Biochemist: The target is a YkvA family protein from Thermomicrobia. What is its site like?

Structural biologist: It is a largely nonpolar helical surface, bordered by arginines and a proline-containing loop. All structures and outcomes here are computed, not measured.

Biochemist: Here is the target sequence: MARVRNLDYRGFYELLRDDLAGYRGEFDEVVLLAPDYFRLLTNLLEDARVPRQARLQIAAALAYFVAPYDVEPEEVYGPLGYLDDLFVCTHVVRELRAMLPTEVLEAAWEAEFDLEATTDAVYERTKQRLGERAAGALAYVGLS

And the starting minibinder, 86 residues long: DEEELDKYIEKKYDKLTVRFIVSDFIYSVENPDVISPDELEDKLEEYKEILEEIKERHDGSLAERIEIIINILEFLFEYYMEIIEE

Here is the predicted structure of the unmutated complex.
Amino acid sequence: MARVRNLDYRGFYELLRDDLAGYRGEFDEVVLLAPDYFRLLTNLLEDARVPRQARLQIAAALAYFVAPYDVEPEEVYGPLGYLDDLFVCTHVVRELRAMLPTEVLEAAWEAEFDLEATTDAVYERTKQRLGERAAGALAYVGLS
Amino acid sequence: DEEELDKYIEKKYDKLTVRFIVSDFIYSVENPDVISPDELEDKLEEYKEILEEIKERHDGSLAERIEIIINILEFLFEYYMEIIEE
Repeated sequence: MARVRNLDYRGFYELLRDDLAGYRGEFDEVVLLAPDYFRLLTNLLEDARVPRQARLQIAAALAYFVAPYDVEPEEVYGPLGYLDDLFVCTHVVRELRAMLPTEVLEAAWEAEFDLEATTDAVYERTKQRLGERAAGALAYVGLS
Repeated sequence: DEEELDKYIEKKYDKLTVRFIVSDFIYSVENPDVISPDELEDKLEEYKEILEEIKERHDGSLAERIEIIINILEFLFEYYMEIIEE
């Protein structure tokens, strides 16, 4: 089985939901969306309508999402560690709007919130929070 | 406790290794002018071996992340090969 969804994604999706269960704190309205964006990226990666260059960007964002944080006291940062992931993810989704029909993006989005508005809000909130680190996050995965 | 400190340091070092592998492999795939297909394949196999060793030392979240990372690296290599065939 070469597809990531059936063996690895399900376990990691549940891990994200468990990490975020009950989180009530700074940026909770943003970080709680991490499972939805993870699911969006995995659905897009499996969609044959997504062009090859976009698949590389999607896979890079997924790898960033999954890569372990180098958090020194990881317990202190907790769910806020997903802000970088959400910034990178929403950056990619915004790029995809220029490459894909809206129907393809909407079909992959399983949440009830509006995809376009939510993505723009998360992108701006995470970019602002990251400040100068935003460029570094994109450079880490070759997207700047 | 000295044993707990050693495990913490090992896990921290392993996390940095995993992050380096991810960043380097993505860079390689996105810059086909600097690496040949044979070199990228060798790199993939080397990185998979290292990731498997790290995965065996850990359980829980880190092991699950590494399993997914291995699959993603394989996906990236496959897409790289499709690009250069054009």

What happens with the binder changes I26Y/I69S/L76I?

Structural biologist: Ile26, in helix 1, touches target Ala60 and Val141; Ile69 and Leu76, in helix 3, touch target Val66 and Ala59, respectively. The candidate ranks far lower. No reliable pose emerges, so I can only suspect that polar groups suit this surface poorly.

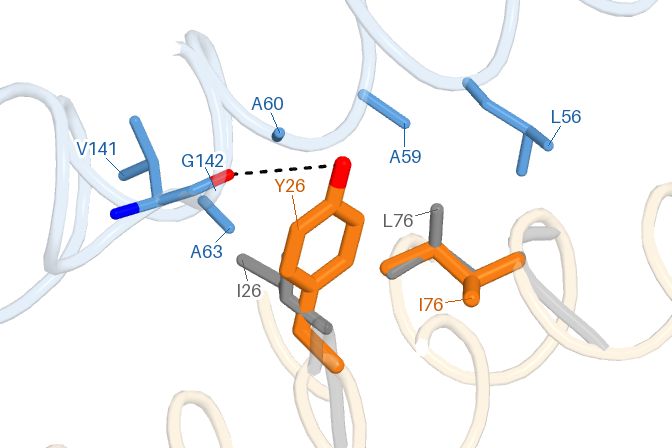
I26Y/L76I near target Ala59, Ala60 and Val141, with old side chains gray, new ones orange and target residues blue. These views use one predicted model apiece and draw its polar contacts as dashes; a bond that most other predictions lack is treated as absent in the text.

Biochemist: And E30Y/R65L/I69W?

Structural biologist: Glu30 meets target Gly142, and Ile69 target Val66. Arg65 lies against target Phe12, Val66 and Pro68, hydrogen-bonding to the backbone of Val66 and Ala67. The modelled interaction gets much weaker. Its geometry is uncertain, but leucine cannot replace those side-chain hydrogen bonds.

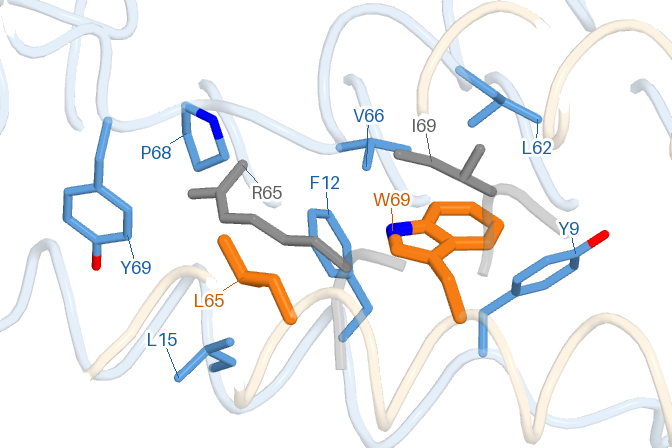
R65L/I69W beside target Phe12, Val66 and Pro68.

Biochemist: What about V18I/N31H/E64L?

Structural biologist: Val18 touches target Pro68, Asn31 has no steady partner, and Glu64 grazes target Gly11 and Leu15. This ranks far higher and becomes the running best. Leu64 settles against target Gly11 and Phe12, while the other two gain no contacts. Nonpolar packing in place of a charge plausibly helps, though no change is isolated.

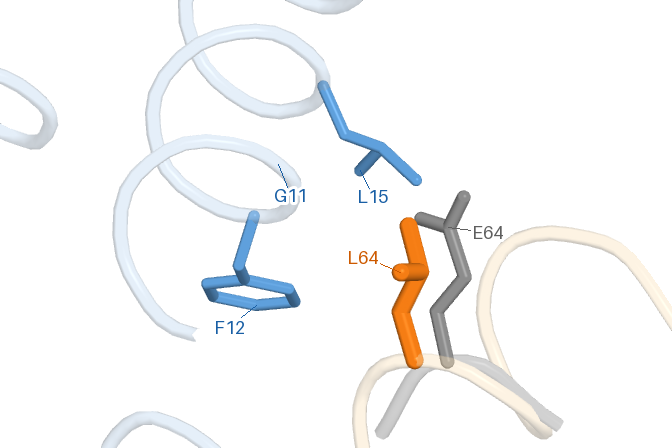
E64L beside target Gly11, Phe12 and Leu15.

Biochemist: How does I26F/E67M fare?

Structural biologist: Ile26 touches target Val141, and Glu67 sits near the like charge of target Asp8. The pair is predicted to improve binding and is kept. Phe26 spans target Ala59, Ala60, Ala63 and Val141, and Met67 contacts target Asp8. Broader packing and reduced repulsion may both contribute.

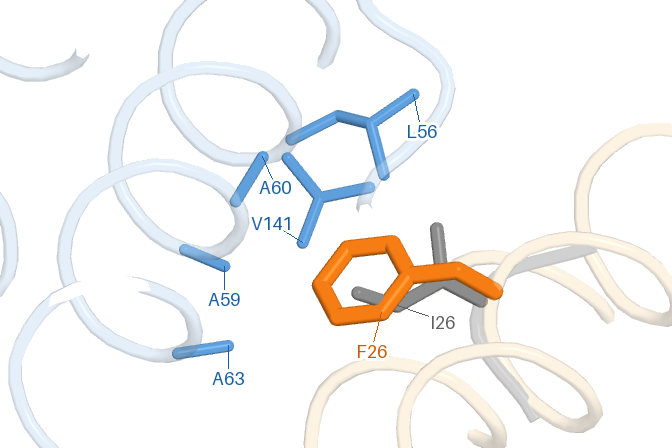
I26F beside target Ala59, Ala60, Ala63 and Val141.

Biochemist: And M67A/L76A/Y79D?

Structural biologist: Met67 contacts target Asp8, and Leu76 grazes target Leu56. Tyr79 meets target Arg52 and Leu56 and hydrogen-bonds to Gln53. The candidate ranks higher, so all three carry forward. Asp79 forms salt bridges with target Arg52 and Arg55, while both alanines make only glancing contact. Charge pairing is a likely contributor.

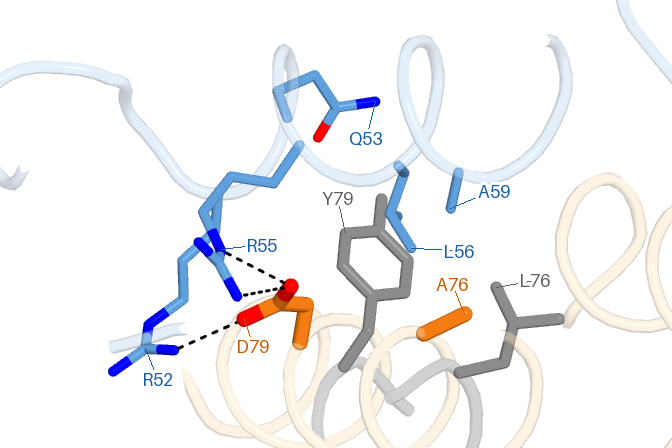
Y79D/L76A near target Arg52, Arg55 and Leu56.

Biochemist: What does R19K/N71H/F75W do?

Structural biologist: Arg19 touches target Pro68, Tyr69 and Tyr140; Asn71 hydrogen-bonds to target Tyr9; Phe75 meets target Leu45 and Ala59. The set is predicted to impair binding. Trp75 reaches target Arg5, Tyr9 and Leu45, but Lys19 retains only a backbone hydrogen bond to target Tyr140, and His71 loses the Tyr9 bond, which may matter.

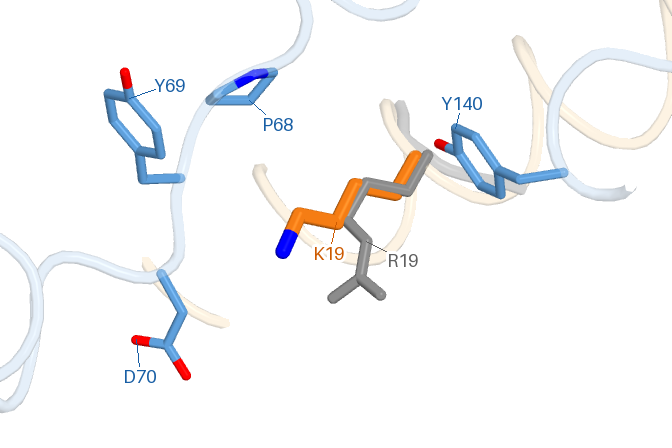
R19K near target Pro68, Tyr69 and Tyr140.

Biochemist: And E2R/R19E/F75K?

Structural biologist: Glu2 has no steady contact, while Arg19 and Phe75 have the partners just described. The ranking is about level, so the running best stays. Glu19 keeps the backbone bond to target Tyr140, and Lys75 pairs with target Glu46. A backbone bond needs no particular side chain, perhaps explaining the tolerated charge reversal.

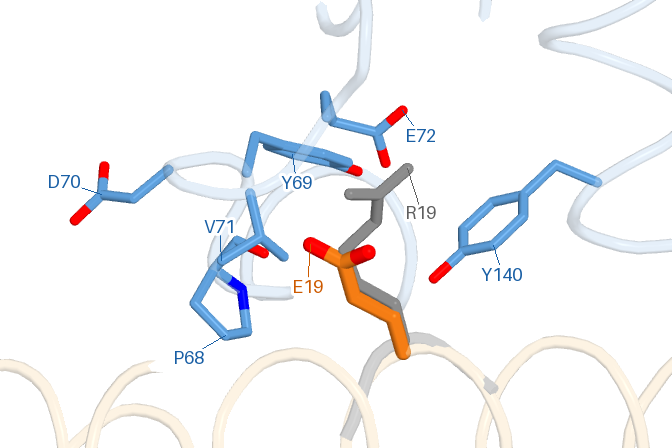
R19E near target Pro68, Asp70 and Tyr140.

Biochemist: What about S23G/V29I/E30G?

Structural biologist: Ser23 hydrogen-bonds to the backbone of target Tyr140, Val29 touches target Leu56, and Glu30 meets target Gly142. The modelled interaction gets stronger, giving a new running best. Ile29 keeps its partner, and the glycines hardly touch theirs. Binder Val22 gains target Ala63, and binder His31 bonds to the backbone of target Ser144. Smaller side chains may let helix 1 settle differently.

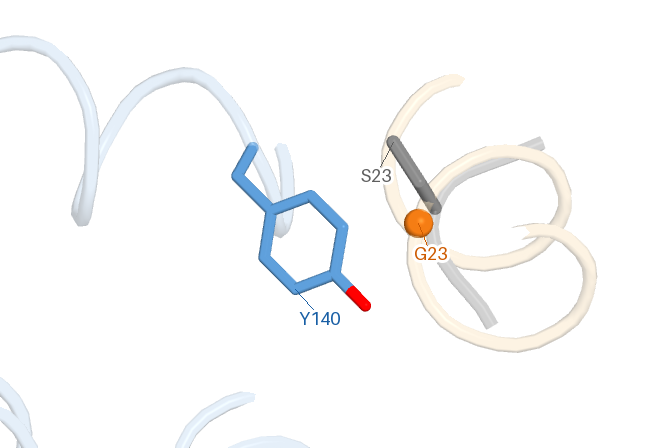
S23G beside target Tyr140.

Biochemist: How about D1S/F75K/E82D?

Structural biologist: Asp1 lacks a steady partner, Phe75 touches target Leu45 and Ala59, and Glu82 meets target Arg52. Predicted binding is essentially unchanged, and nothing is kept. Asp82 retains its contact, while Lys75 only brushes target Tyr9 and Leu45, suggesting that the ring is dispensable.

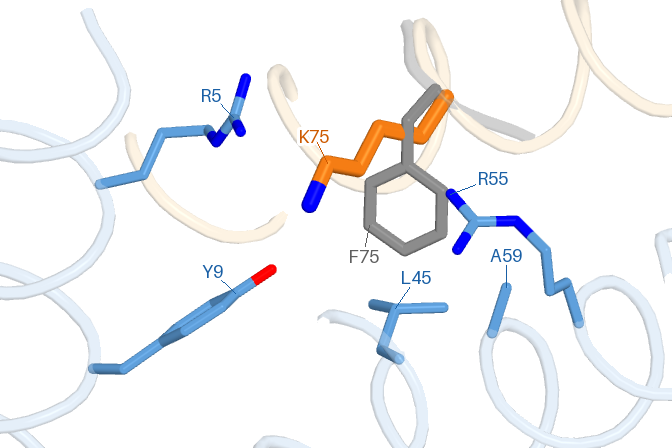
F75K near target Tyr9, Leu45 and Ala59.

Biochemist: And I68P/D79S/E82A?

Structural biologist: Ile68 contacts target Asp8, Tyr9, Phe12 and Val66. Asp79 bridges target Arg52 and Arg55, and Glu82 touches the former. This is inferior by the score. Pro68 loses target Phe12 and Val66, and Ser79 loses the salt bridges. Either loss could hurt, and proline may also distort helix 3.

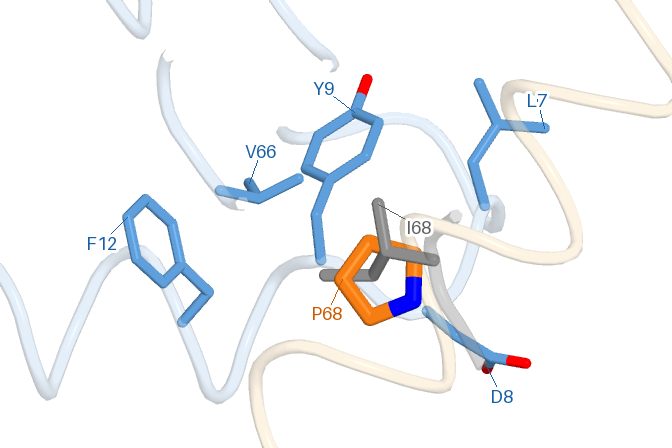
I68P among target Asp8, Tyr9, Phe12 and Val66.

Biochemist: What comes of K15Q/G23H?

Structural biologist: Lys15 rests on target Pro68, and Gly23 grazes target Tyr140. The candidate ranks about the same and is not adopted. Gln15 keeps its partner, while His23 contacts target Tyr140 and hydrogen-bonds to its backbone. That bond apparently offers little net benefit.

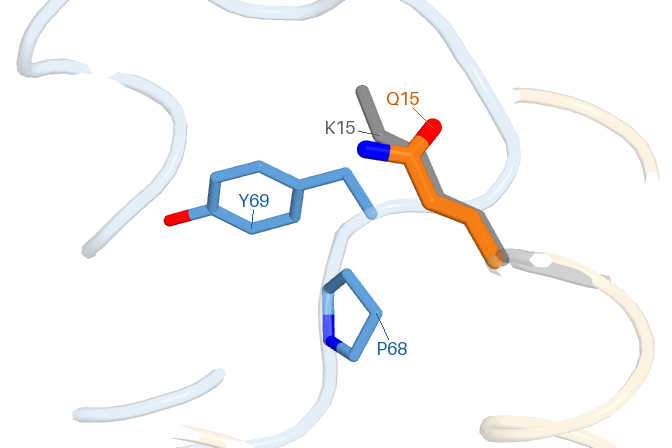
K15Q beside target Pro68 and Tyr69.

Biochemist: And Y8K/I72L?

Structural biologist: Binder Tyr8 hydrogen-bonds to target Glu72, and binder Ile72 touches target Ala59, Leu62 and Ala63. The modelled interaction holds steady, leaving the running best in place. Lys8 loses the bond, which seems expendable, and Leu72 covers the same nonpolar patch.

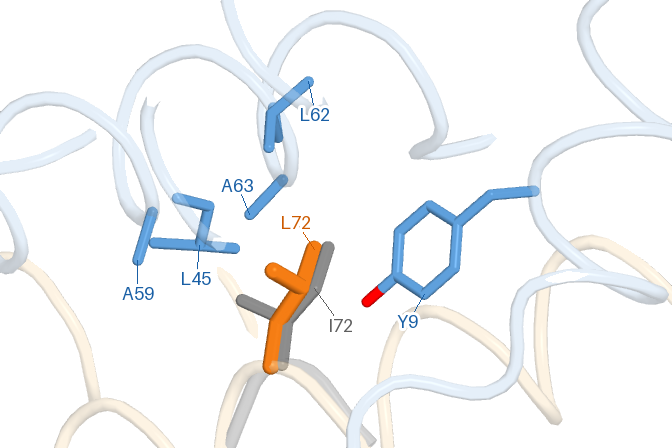
I72L against target Ala59, Leu62 and Ala63.

Biochemist: What about E4A/I72L/E82D?

Structural biologist: Glu4 has no steady contact, Ile72 covers that patch, and Glu82 meets target Arg52. Again the ranking hardly moves, and nothing carries forward. Leu72 adds target Tyr9 and Asp82 keeps its partner, while target Arg52 trades its salt bridge from binder Asp79 to Glu86. These shifts may balance out.

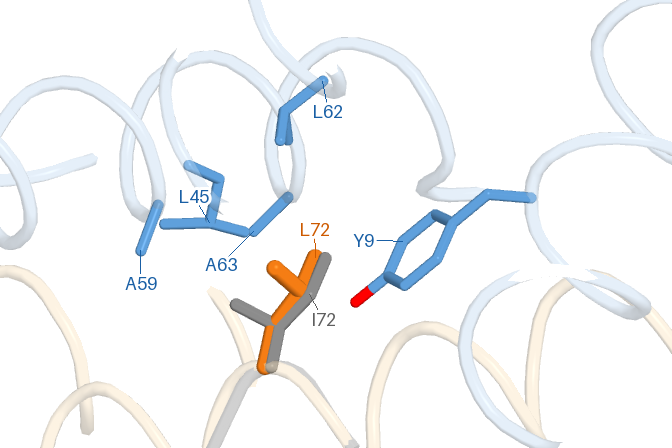
I72L near target Tyr9, Ala59 and Leu62.

Biochemist: How does R19F/G23F/N71Y do?

Structural biologist: Arg19 touches target Asp70 and bonds through its backbone to target Tyr140, which Gly23 grazes. Asn71 bonds to target Tyr9. These changes are predicted to diminish binding. Both phenylalanines contact target Tyr140, and Tyr71 bonds to target Asp8 instead. Binder Val22 loses target Ala63 and binder His31 loses its bond, so added bulk may displace helix 1.

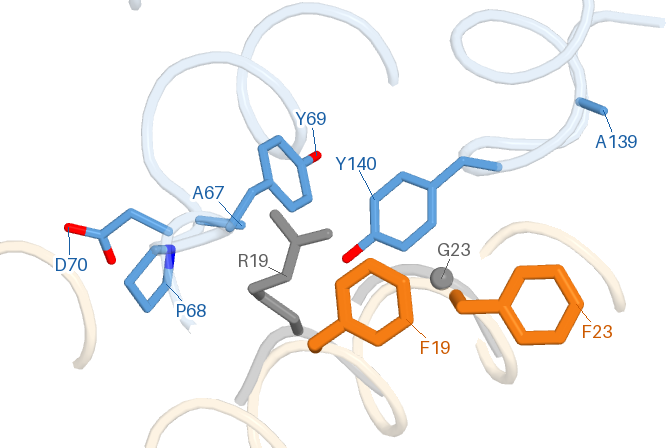
R19F/G23F near target Asp70 and Tyr140.

Biochemist: And F26Y/A67G/N71I?

Structural biologist: Phe26 covers target Ala59, Ala60, Ala63 and Val141, Ala67 brushes target Asp8, and Asn71 bonds to target Tyr9. This ranks far lower. Tyr26 loses target Ala59, Gly67 has no steady contact, and Ile71 swaps the hydrogen bond for contact with target Leu7. A hydroxyl on a nonpolar patch, a more flexible helix and the missing bond could each cost something.

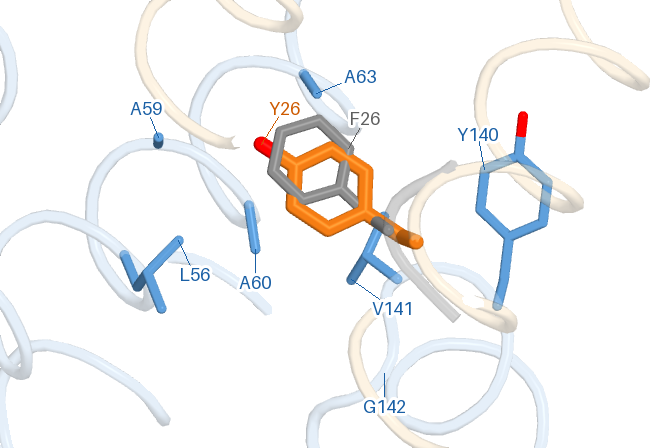
F26Y beside target Ala59, Ala60, Ala63 and Val141.

Biochemist: What happens with K7R/E56G/F75L?

Structural biologist: Of these, only Phe75 has steady partners, target Leu45 and Ala59. The result is a near tie, and the running best stands. Leu75 moves to target Ala2 and Arg3, again suggesting a permissive position, and the others gain no contacts.

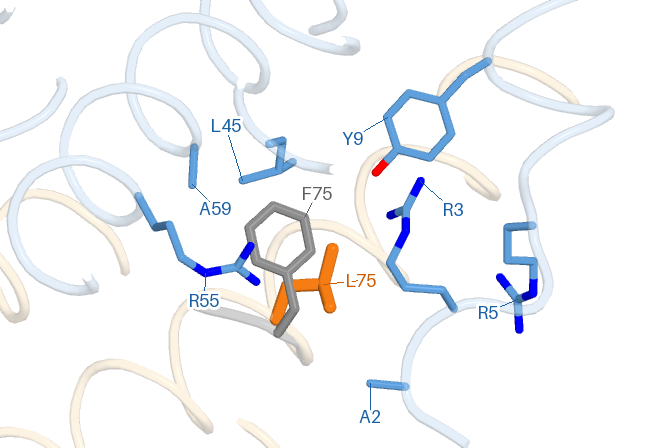
F75L with target Ala2, Arg3, Leu45 and Ala59.

Biochemist: And F26L/I68V/I83A?

Structural biologist: Phe26 covers the target's alanine patch and Val141; Ile68 touches target Asp8, Tyr9, Phe12 and Val66; Ile83 meets target Arg52, Gln53 and Leu56. The modelled interaction gets far weaker. Leu26 loses target Ala59 and Ala63, Val68 loses target Phe12, and Ala83 keeps only target Arg52. The smaller side chains probably leave the interface underfilled.

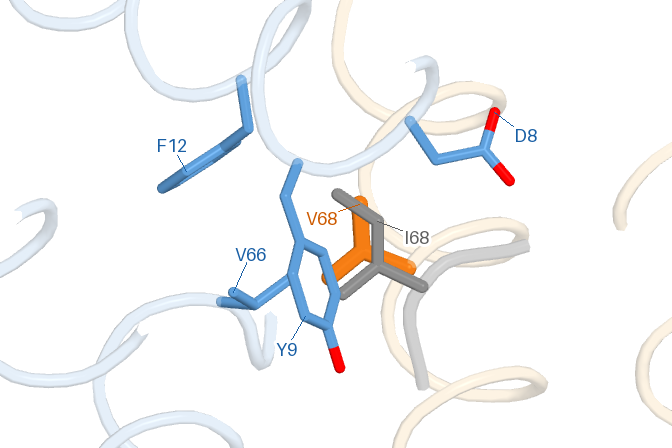
I68V among target Asp8, Tyr9, Phe12 and Val66.

Biochemist: What about V22A/I68M/Y80H?

Structural biologist: Val22 touches target Ala63 and Tyr140, Ile68 sits as before, and Tyr80 skims target Leu56. The candidate ranks lower. Ala22 loses its contacts, Met68 exchanges target Asp8 and Tyr9 for Leu7 and Phe38, and His80 stays marginal. Binder Asn71 also loses its hydrogen bond, so both packing and polar losses may contribute.

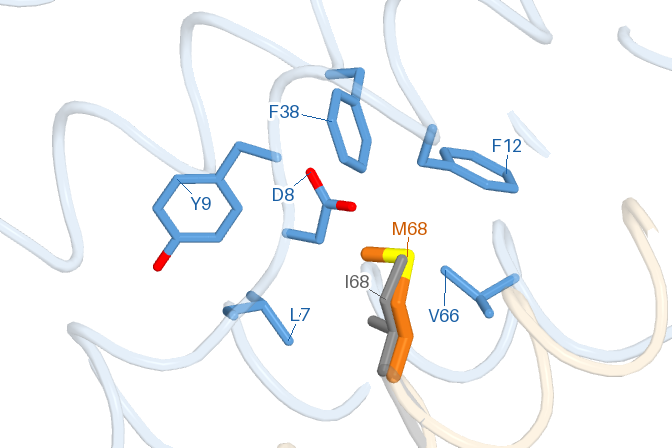
I68M near target Leu7, Phe12, Phe38 and Val66.

Biochemist: Which design is best overall?

Structural biologist: The one combining V18I/N31H/E64L, I26F, L76A/Y79D and S23G/V29I/E30G, with Glu67 replaced by alanine by way of methionine. It ranks far higher than the start, with a confidently predicted interface. Its sequence is: DEEELDKYIEKKYDKLTIRFIVGDFFYSIGHPDVISPDELEDKLEEYKEILEEIKERHDGSLALRIAIIINILEFAFEDYMEIIEE

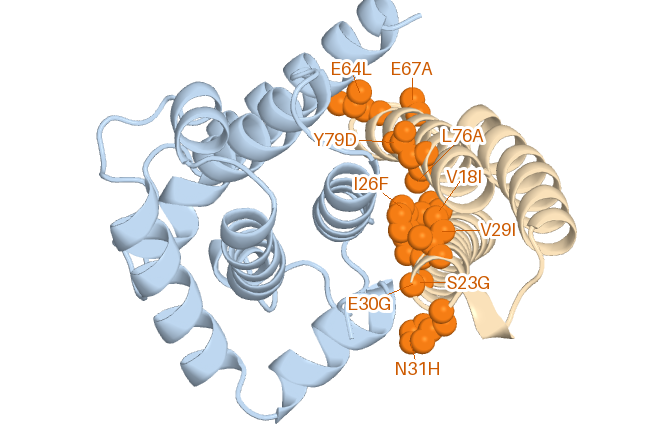
The final complex, with the target pale blue, the binder pale orange and side chains that differ from the start as orange spheres.

Biochemist: So what does this target want from a binder?

Structural biologist: The predictions favor a well-filled nonpolar center: binder Phe26, Val22 and isoleucine or leucine at 72 over the target's alanine patch, Leu64 and Ile68 against target Phe12, and Ile69 on target Val66. Around it, they favor Arg65 bonding to the target's backbone, Asn71 bonding to target Tyr9, Asp79 pairing with target Arg52 and Arg55, and Ile83 against target Leu56. Binder positions 15, 19 and 75 appear tolerant.

Because the changes come in groups, individual roles remain inferences. Still, the predictions argue against shrinking the central side chains, adding hydroxyls at binder positions 26 or 69, putting proline in helix 3, or giving up the polar contacts at 65, 71 and 79.